Review of minibinder variants against a Lactococcus HTH rpiR-type protein

The binder covers a mostly helical surface in the C-terminal half of the target sequence, which comes from an HTH rpiR-type domain-containing protein of Lactococcus. Leucines, isoleucines, valines and a tryptophan share this surface with threonines and several charged residues.

Target sequence: MNHLTSVEIYIWNYLEENKTKVIQMTVAQIAESAHVSPSSIIRTLKKKNFSGFSEYKNTAKIKMNTNKWIHGLSESANQVVSETIEELLRTVRLLESENLS

Starting minibinder, 91 residues: MALLRRKVRRLYEEAEASIEAPSPAATERVIDAFAAILIESRLVRGEPARRDERGLTLDEQFARAFREMKPEFRRRLAGFIQEVLEPALRQ

The predicted pose of the binder on its target:
């Protein structure tokens, strides 16, 4: 994992704290709203091992949809489902990165 | 990715079959299908399986949870596979 600058930590926290909103926005709109440059957003996402904003958006949507299915399962089952999706998403990101480079 | 998609489809098929004809053997086939997905994912990433405090990998944790899962909640698993996992692996 690459280290993040102070601005990049701010950007990452902004994206994660505003997930519902940012998945409906462009990078330019986010840059304006967060008072940062579009290039710094892309750089932050690449340091977090996303190929770009589209991949971040898809991952966020998947995680939000996962939450719909956790309710009603046992606590141990909920943990397994959550960790499984995390492992699979890491694998998908790796495969997409290798195919794109 | 095609291999992972096939394993997720297989898991869906086994989950559906276990709802239709419940048995200990059907339960174990679901568990095996789930484990196959995680094993392939780790091989792709070149990572060893992580273990919890009891020495259990994630697939072993699933096995325990799934054996305890009430039959009506197994339909939720099938829905999760079809609506979340399969789309995540599309293309």
């Amino acid at each position: 994992m690459n280290h993040l600058t102070s601005v990049e930590i701010y950007i990452w926290n902004y994206l994660e704290e505003n997930k519902t909103k940012v998945i409906q926005m462009t990078v330019a709109q986010i840059a304006e709203s967060a008072h940062v440059s579009p290039s710094s957003i892309i750089r932050t996402l690449k340091k977090k091992n996303f190929s770009g904003f589209s991949e971040y958006k898809n991952t966020a949507k998947i995680k939000m949809n996962t939450n719909k299915w956790i309710h009603g399962l046992s606590e141990s089952a909920n943990q397994v489902v959550s960790e499984t999706i995390e492992e699979l998403l890491r694998t998908v990101r790796l495969l997409e990165s290798e195919n794109l480079s | 990715m095609a291999l992972l998609r096939r394993k997720v489809r297989r898991l869906y098929e086994e989950a559906e079959a276990s709802i239709e004809a419940p048995s200990p053997a059907a339960t174990e086939r679901v568990i095996d299908a789930f484990a196959a997905i995680l094993i392939e994912s780790r091989l792709v990433r070149g990572e060893p399986a992580r273990r919890d405090e009891r020495g259990l990998t994630l697939d072993e944790q699933f096995a325990r949870a799934f054996r305890e899962m009430k039959p009506e909640f197994r339909r939720r698993l099938a829905g999760f596979i079809q609506e979340v996992l399969e789309p995540a692996l599309r293309q």

All structures and outcomes here are computed rather than measured, so real binding may differ. Each variant is made from the best design so far and compared with it, and edits always refer to the binder.

Variant 1. F34N, in binder helix 2, ranks lower than the starting design. The phenylalanine rests against target T84, and with asparagine the binder cannot be placed reliably. A small polar amide probably substitutes poorly for a nonpolar side chain here.

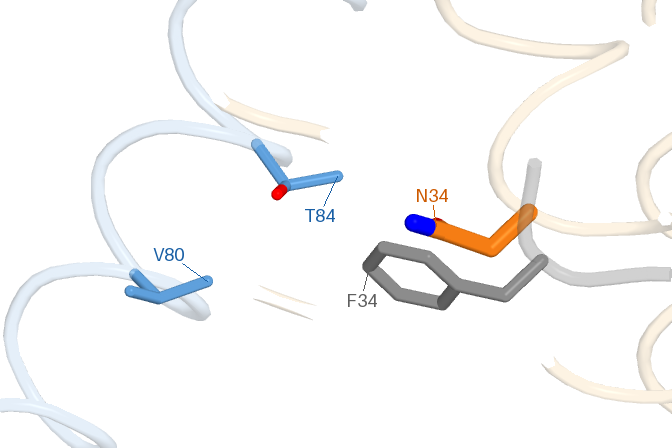
Binder edit F34N beside target V80 and T84, with the old side chain in gray, the new one in orange and target residues in blue. The close-ups each come from a single predicted structure, whose polar contacts are dashed; only those that persist from model to model count as bonds in the text.

Variant 2. With M1Q, at the binder's N-terminus, predicted binding is reduced. Methionine lies against target V92 and L95, while the glutamine variant has no dependable binding position. Glutamine has similar length, but its polar tip may suit that hydrophobic patch less well.

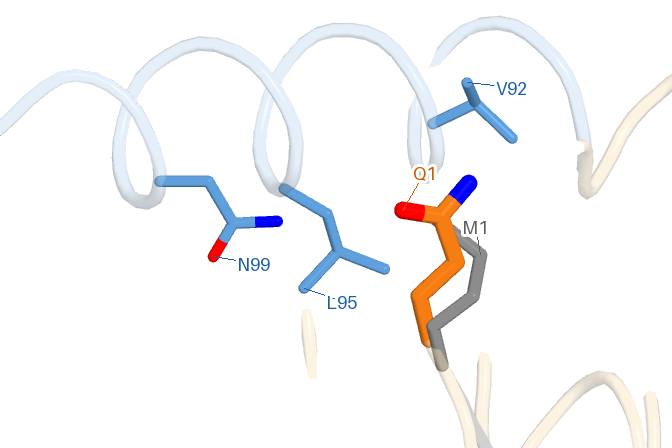
Binder edit M1Q with target V92, L95 and N99.

Variant 3. M1S ranks far higher and becomes the best design so far. Residue 1 leaves target V92 and L95 and makes a backbone hydrogen bond to target E98. The binder shifts, bringing its L4 against target T91 and L95 and its R5 against L95. Binder S41 loses its hydrogen bonds to T91, and binder V44 its packing there. A small terminal residue may let helix 1 settle onto the target.

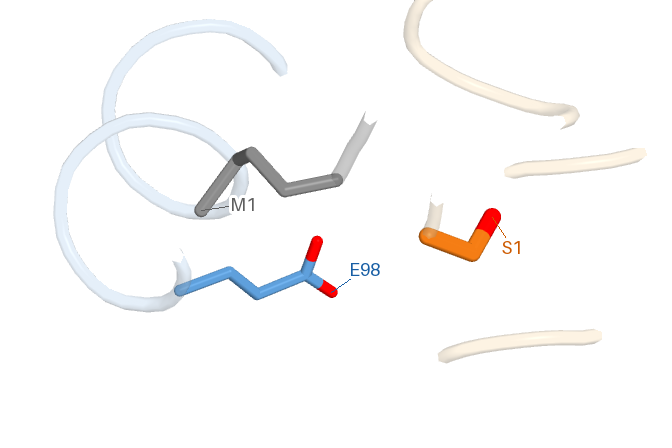
M1S near target E98, with the old binder superimposed on the new pose.

Variant 4. R5H, F62T and F73P together are predicted to weaken binding greatly. Beforehand, binder R5 in helix 1 hydrogen bonds to target N99 and the L95 backbone, F62 in helix 3 meets target T84, and F73 in helix 4 covers target G72 and L73. No reliable complex remains. Shorter reach, lost aromatic packing and a helix-disrupting proline could each contribute.

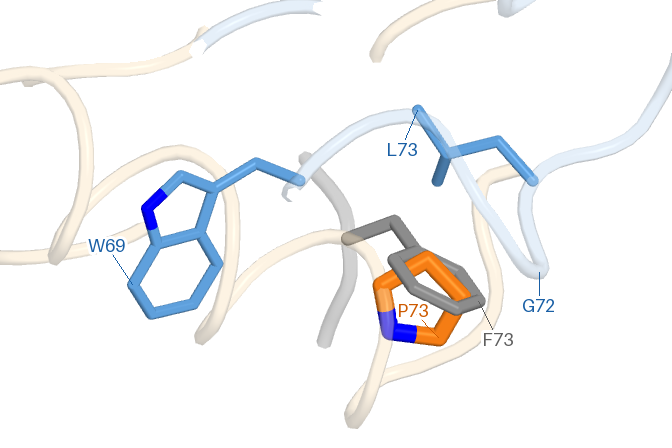
Binder edit F73P with target W69, G72 and L73.

Variant 5. A65T, in helix 3, leaves predicted binding essentially unchanged and is not kept. Threonine retains alanine's contact with target V80 and also reaches A77. There seems to be room for a small branched side chain, with little gained by adding it.

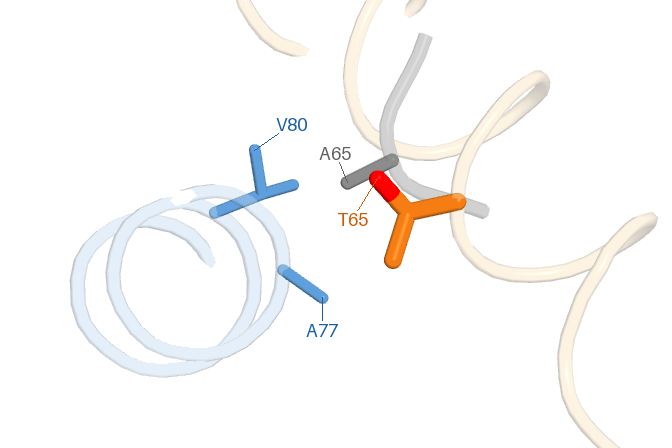
Binder edit A65T beside target A77 and V80.

Variant 6. With F34V and E47I, the modelled interface deteriorates sharply. In the best design so far, binder F34 contacts target T84 and L88, and binder loop residue E47 forms a salt bridge with target R90. The variant cannot be placed with confidence. Valine offers less packing surface and isoleucine cannot pair with a charge, but the two effects are not separated.

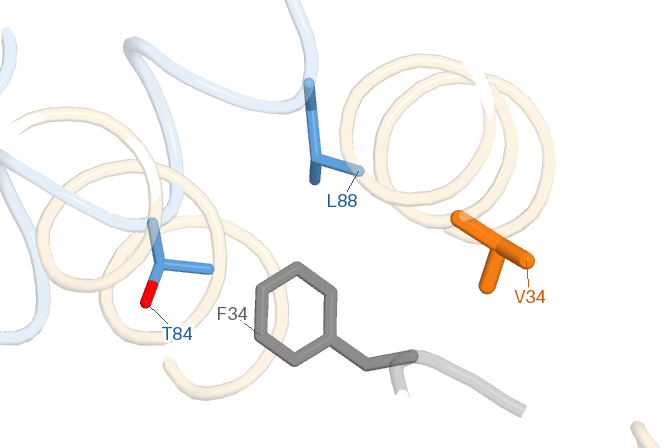
F34V with target T84 and L88, the variant overlaid on the earlier pose.

Variant 7. The combination of S1E, F34Y and F62H ranks far lower. It alters the residues that meet target E98, T84 and L88, and yields no trustworthy arrangement. Glutamate may repel E98, while tyrosine and histidine add polar groups where phenylalanines packed. Any of these could be responsible.

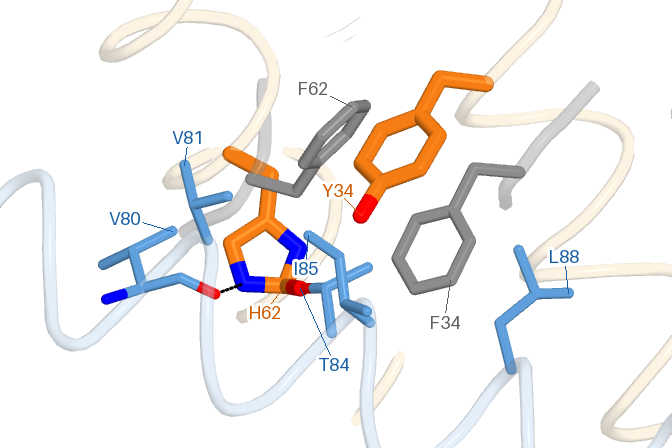
Binder edits F62H and F34Y among target V80, V81, T84, I85 and L88.

Variant 8. F73Y ranks about the same, so phenylalanine stays. Both rings lie against target G72 and L73, which suggests that the ring supplies the contact and the hydroxyl is merely tolerated.

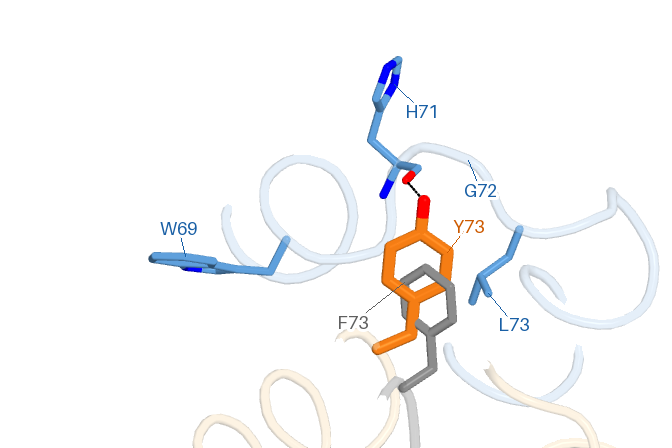
Binder edit F73Y with target W69, H71, G72 and L73.

Variant 9. Predicted binding is greatly reduced by I37N, in helix 2. Isoleucine sits against target L88 and T91, and asparagine leaves the binder without a well-defined position. The likely cost is burying an amide beside a leucine that offers it no side-chain hydrogen bond.

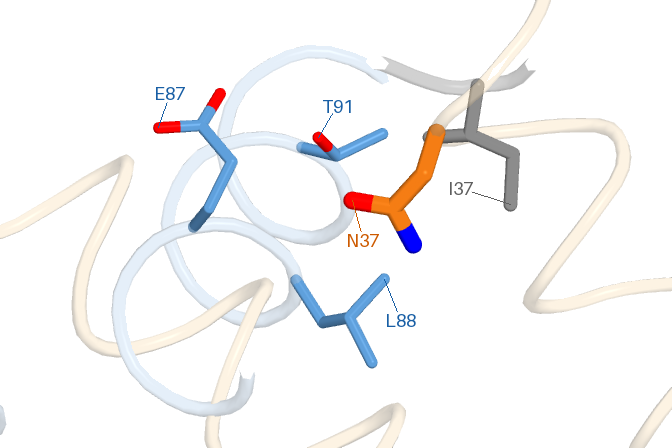
I37N with target E87, L88 and T91, the variant overlaid on the earlier pose.

Variant 10. I37L leaves the ranking about level and is not adopted. Leucine only grazes target L88 and T91, but binder S41 gains a hydrogen bond to T91 and binder V84 gains contact with target I62. Set beside asparagine, this suggests that nonpolar character matters more than exact shape at position 37.

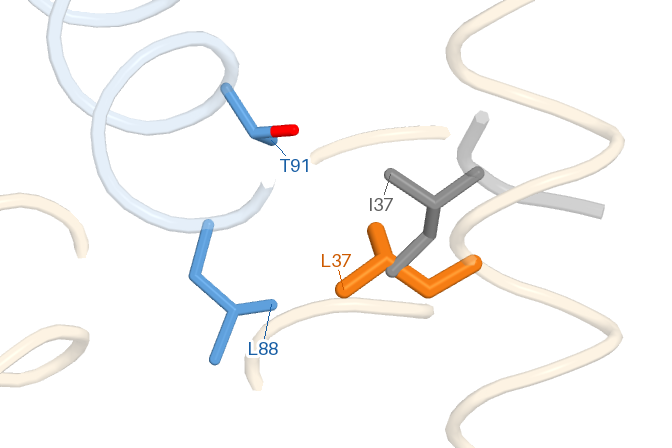
Binder edit I37L beside target L88 and T91.

Variant 11. With F34V, A65T and F80T, the modelled interface improves, and all three edits are carried forward. Binder V34 only brushes target T84, and T65 meets target A77 and V80. In helix 4, T80 keeps contact with target I85 but gives up the phenylalanine's contacts with T66 and W69. Binder F73 now reaches W69 and binder L77 reaches I85, while the hydrogen bond from binder S41 moves from target E87 to T91. Binder V84 loses target I85, and binder L85 loses target L88.  Removing two bulky rings may let neighbors repack, though no single edit can be credited. A65T alone is neutral, and the presence of F34V here casts suspicion on E47I in variant 6.

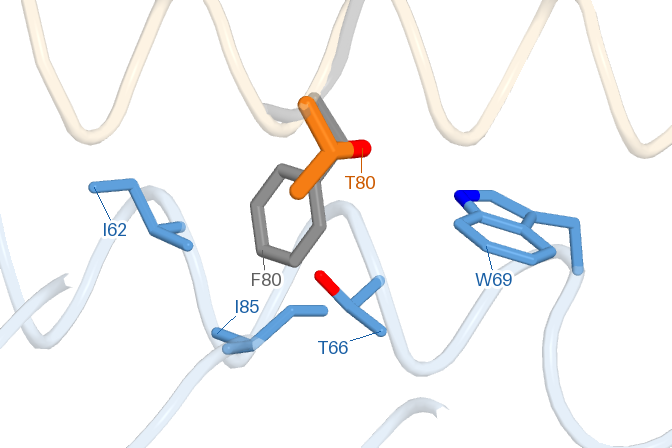
F80T with target I62, T66, W69 and I85, the old binder superimposed on the new pose.

Variant 12. I81E, in helix 4, is predicted to weaken binding substantially. Isoleucine contacts target L88, and the glutamate variant gives no reliable complex. Burying a charge against this leucine is probably costly, echoing I37N.

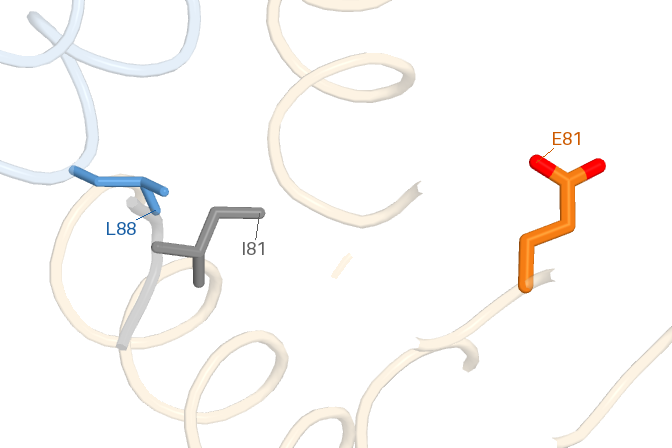
I81E near target L88, the variant overlaid on the earlier pose.

Variant 13. I37V with R45L, both in helix 2, is predicted to strengthen binding and becomes the best design so far. Valine keeps the contact with target L88 but not T91, against which binder S41 now packs. The old R45 lies against the like-charged target R90, whereas L45 meets target L94. Exchanging repulsion for hydrophobic packing is a plausible explanation, although R45L is not tested alone.

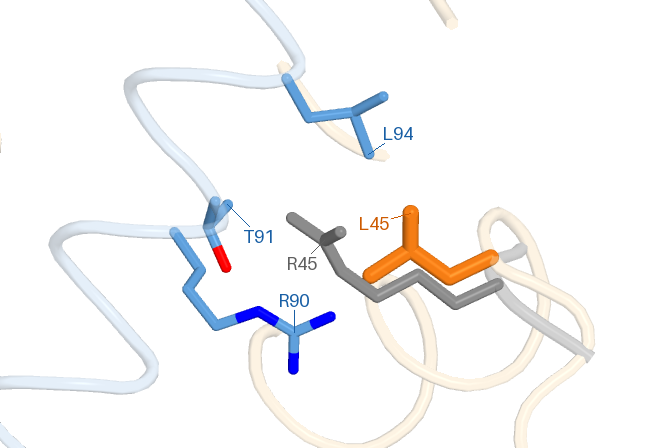
Binder edit R45L with target R90, T91 and L94.

Variant 14. S1H, T65W and M69H together rank far lower. Before the edits, binder S1 bonds to target E98, T65 fits against target A77 and V80, and loop residue M69 lightly touches target L73 and V81. Afterwards the binder's placement is uncertain. Tryptophan may crowd a site that accepts alanine and threonine, but either histidine could also interfere.

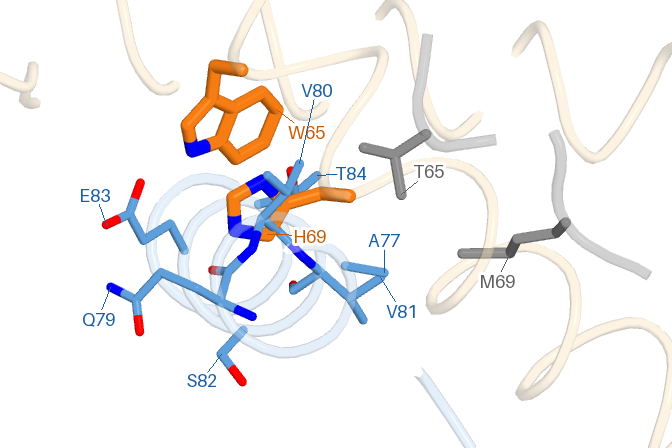
T65W and M69H near target A77, V80, V81 and T84, the variant overlaid on the earlier pose.

Variant 15. Predicted binding is about unchanged with V44K and V84I, and neither is kept. In helix 2, K44 trades packing against target L94 for a salt bridge to E98. In helix 4, I84 adds target I85 to its contacts with I62, L88 and L89. Binder M69 gains packing with target L73, while binder L11 loses target L88. These gains and losses may cancel.

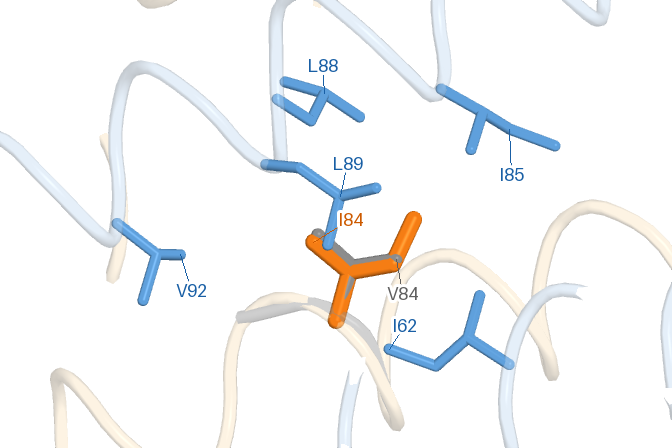
Binder edit V84I among target I62, I85, L88, L89 and V92.

Variant 16. E83W, in helix 4, makes no appreciable difference to the ranking and is left out. Glutamate skims target N58, I62 and N65, whereas tryptophan rests against K61, I62 and N65. The contacts do not explain why the fuller packing brings no benefit.

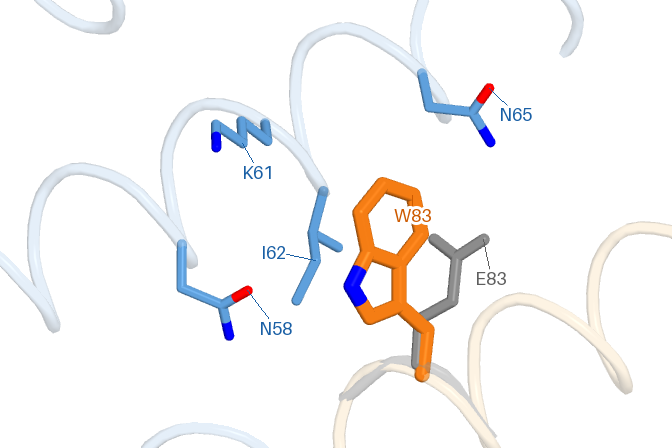
Binder edit E83W with target N58, K61, I62 and N65.

Variant 17. The modelled interface deteriorates severely with F62S and L77T. Binder F62 covers target T84, and L77 in helix 4 sits among target W69, V81 and I85. Their smaller, more polar replacements give no convincing bound position. Lost hydrophobic packing is the likely cause, with each edit's share unknown.

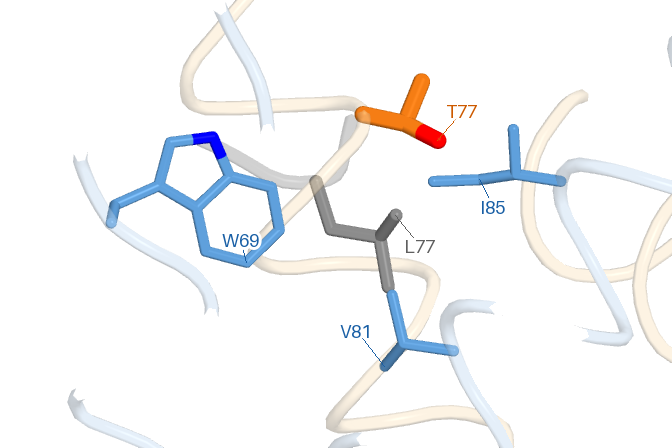
L77T with target W69, V81 and I85, the variant overlaid on the earlier pose.

The best design overall is variant 13, which carries M1S, F34V, I37V, R45L, A65T and F80T. It ranks far higher than the start, and its interface is predicted with confidence.

Final sequence: SALLRRKVRRLYEEAEASIEAPSPAATERVIDAVAAVLIESRLVLGEPARRDERGLTLDEQFARTFREMKPEFRRRLAGTIQEVLEPALRQ

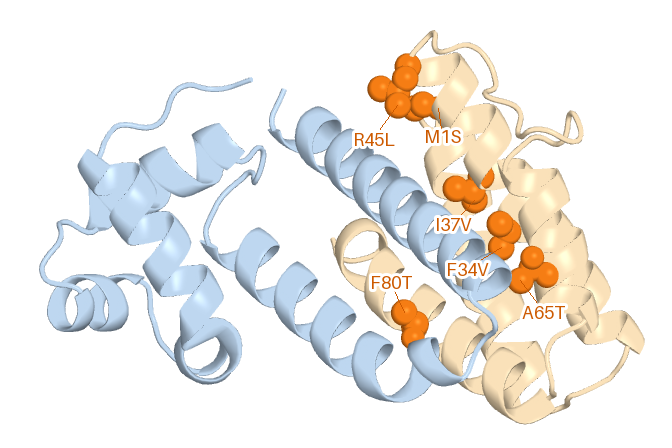
The final complex, with the target in pale blue, the binder in pale orange and side chains that differ from the start as orange spheres.

The predictions favor a nonpolar center around target L88, supplied by isoleucine at binder position 81 and an aliphatic residue at 37. Asparagine at 37 and glutamate at 81 are the clearest things to avoid, since each alone greatly reduces predicted binding. Binder F62 against target T84, L77 against W69, V81 and I85, and an aromatic ring at 73 also appear worth keeping, although they are removed only in combined edits. Bulk is not needed everywhere: valine at 34 and threonines at 65 and 80 are favored as a set, while asparagine at 34 is disfavored.

Toward the target's C-terminus, the predictions favor serine at binder position 1, with binder L4 and R5 against target L95. With less certainty, they favor leucine at 45 against target L94 and glutamate at 47 paired with target R90, with no arginine at 45 to oppose that charge. Extra contact alone, as from tryptophan at binder position 83, is not enough to improve predicted binding.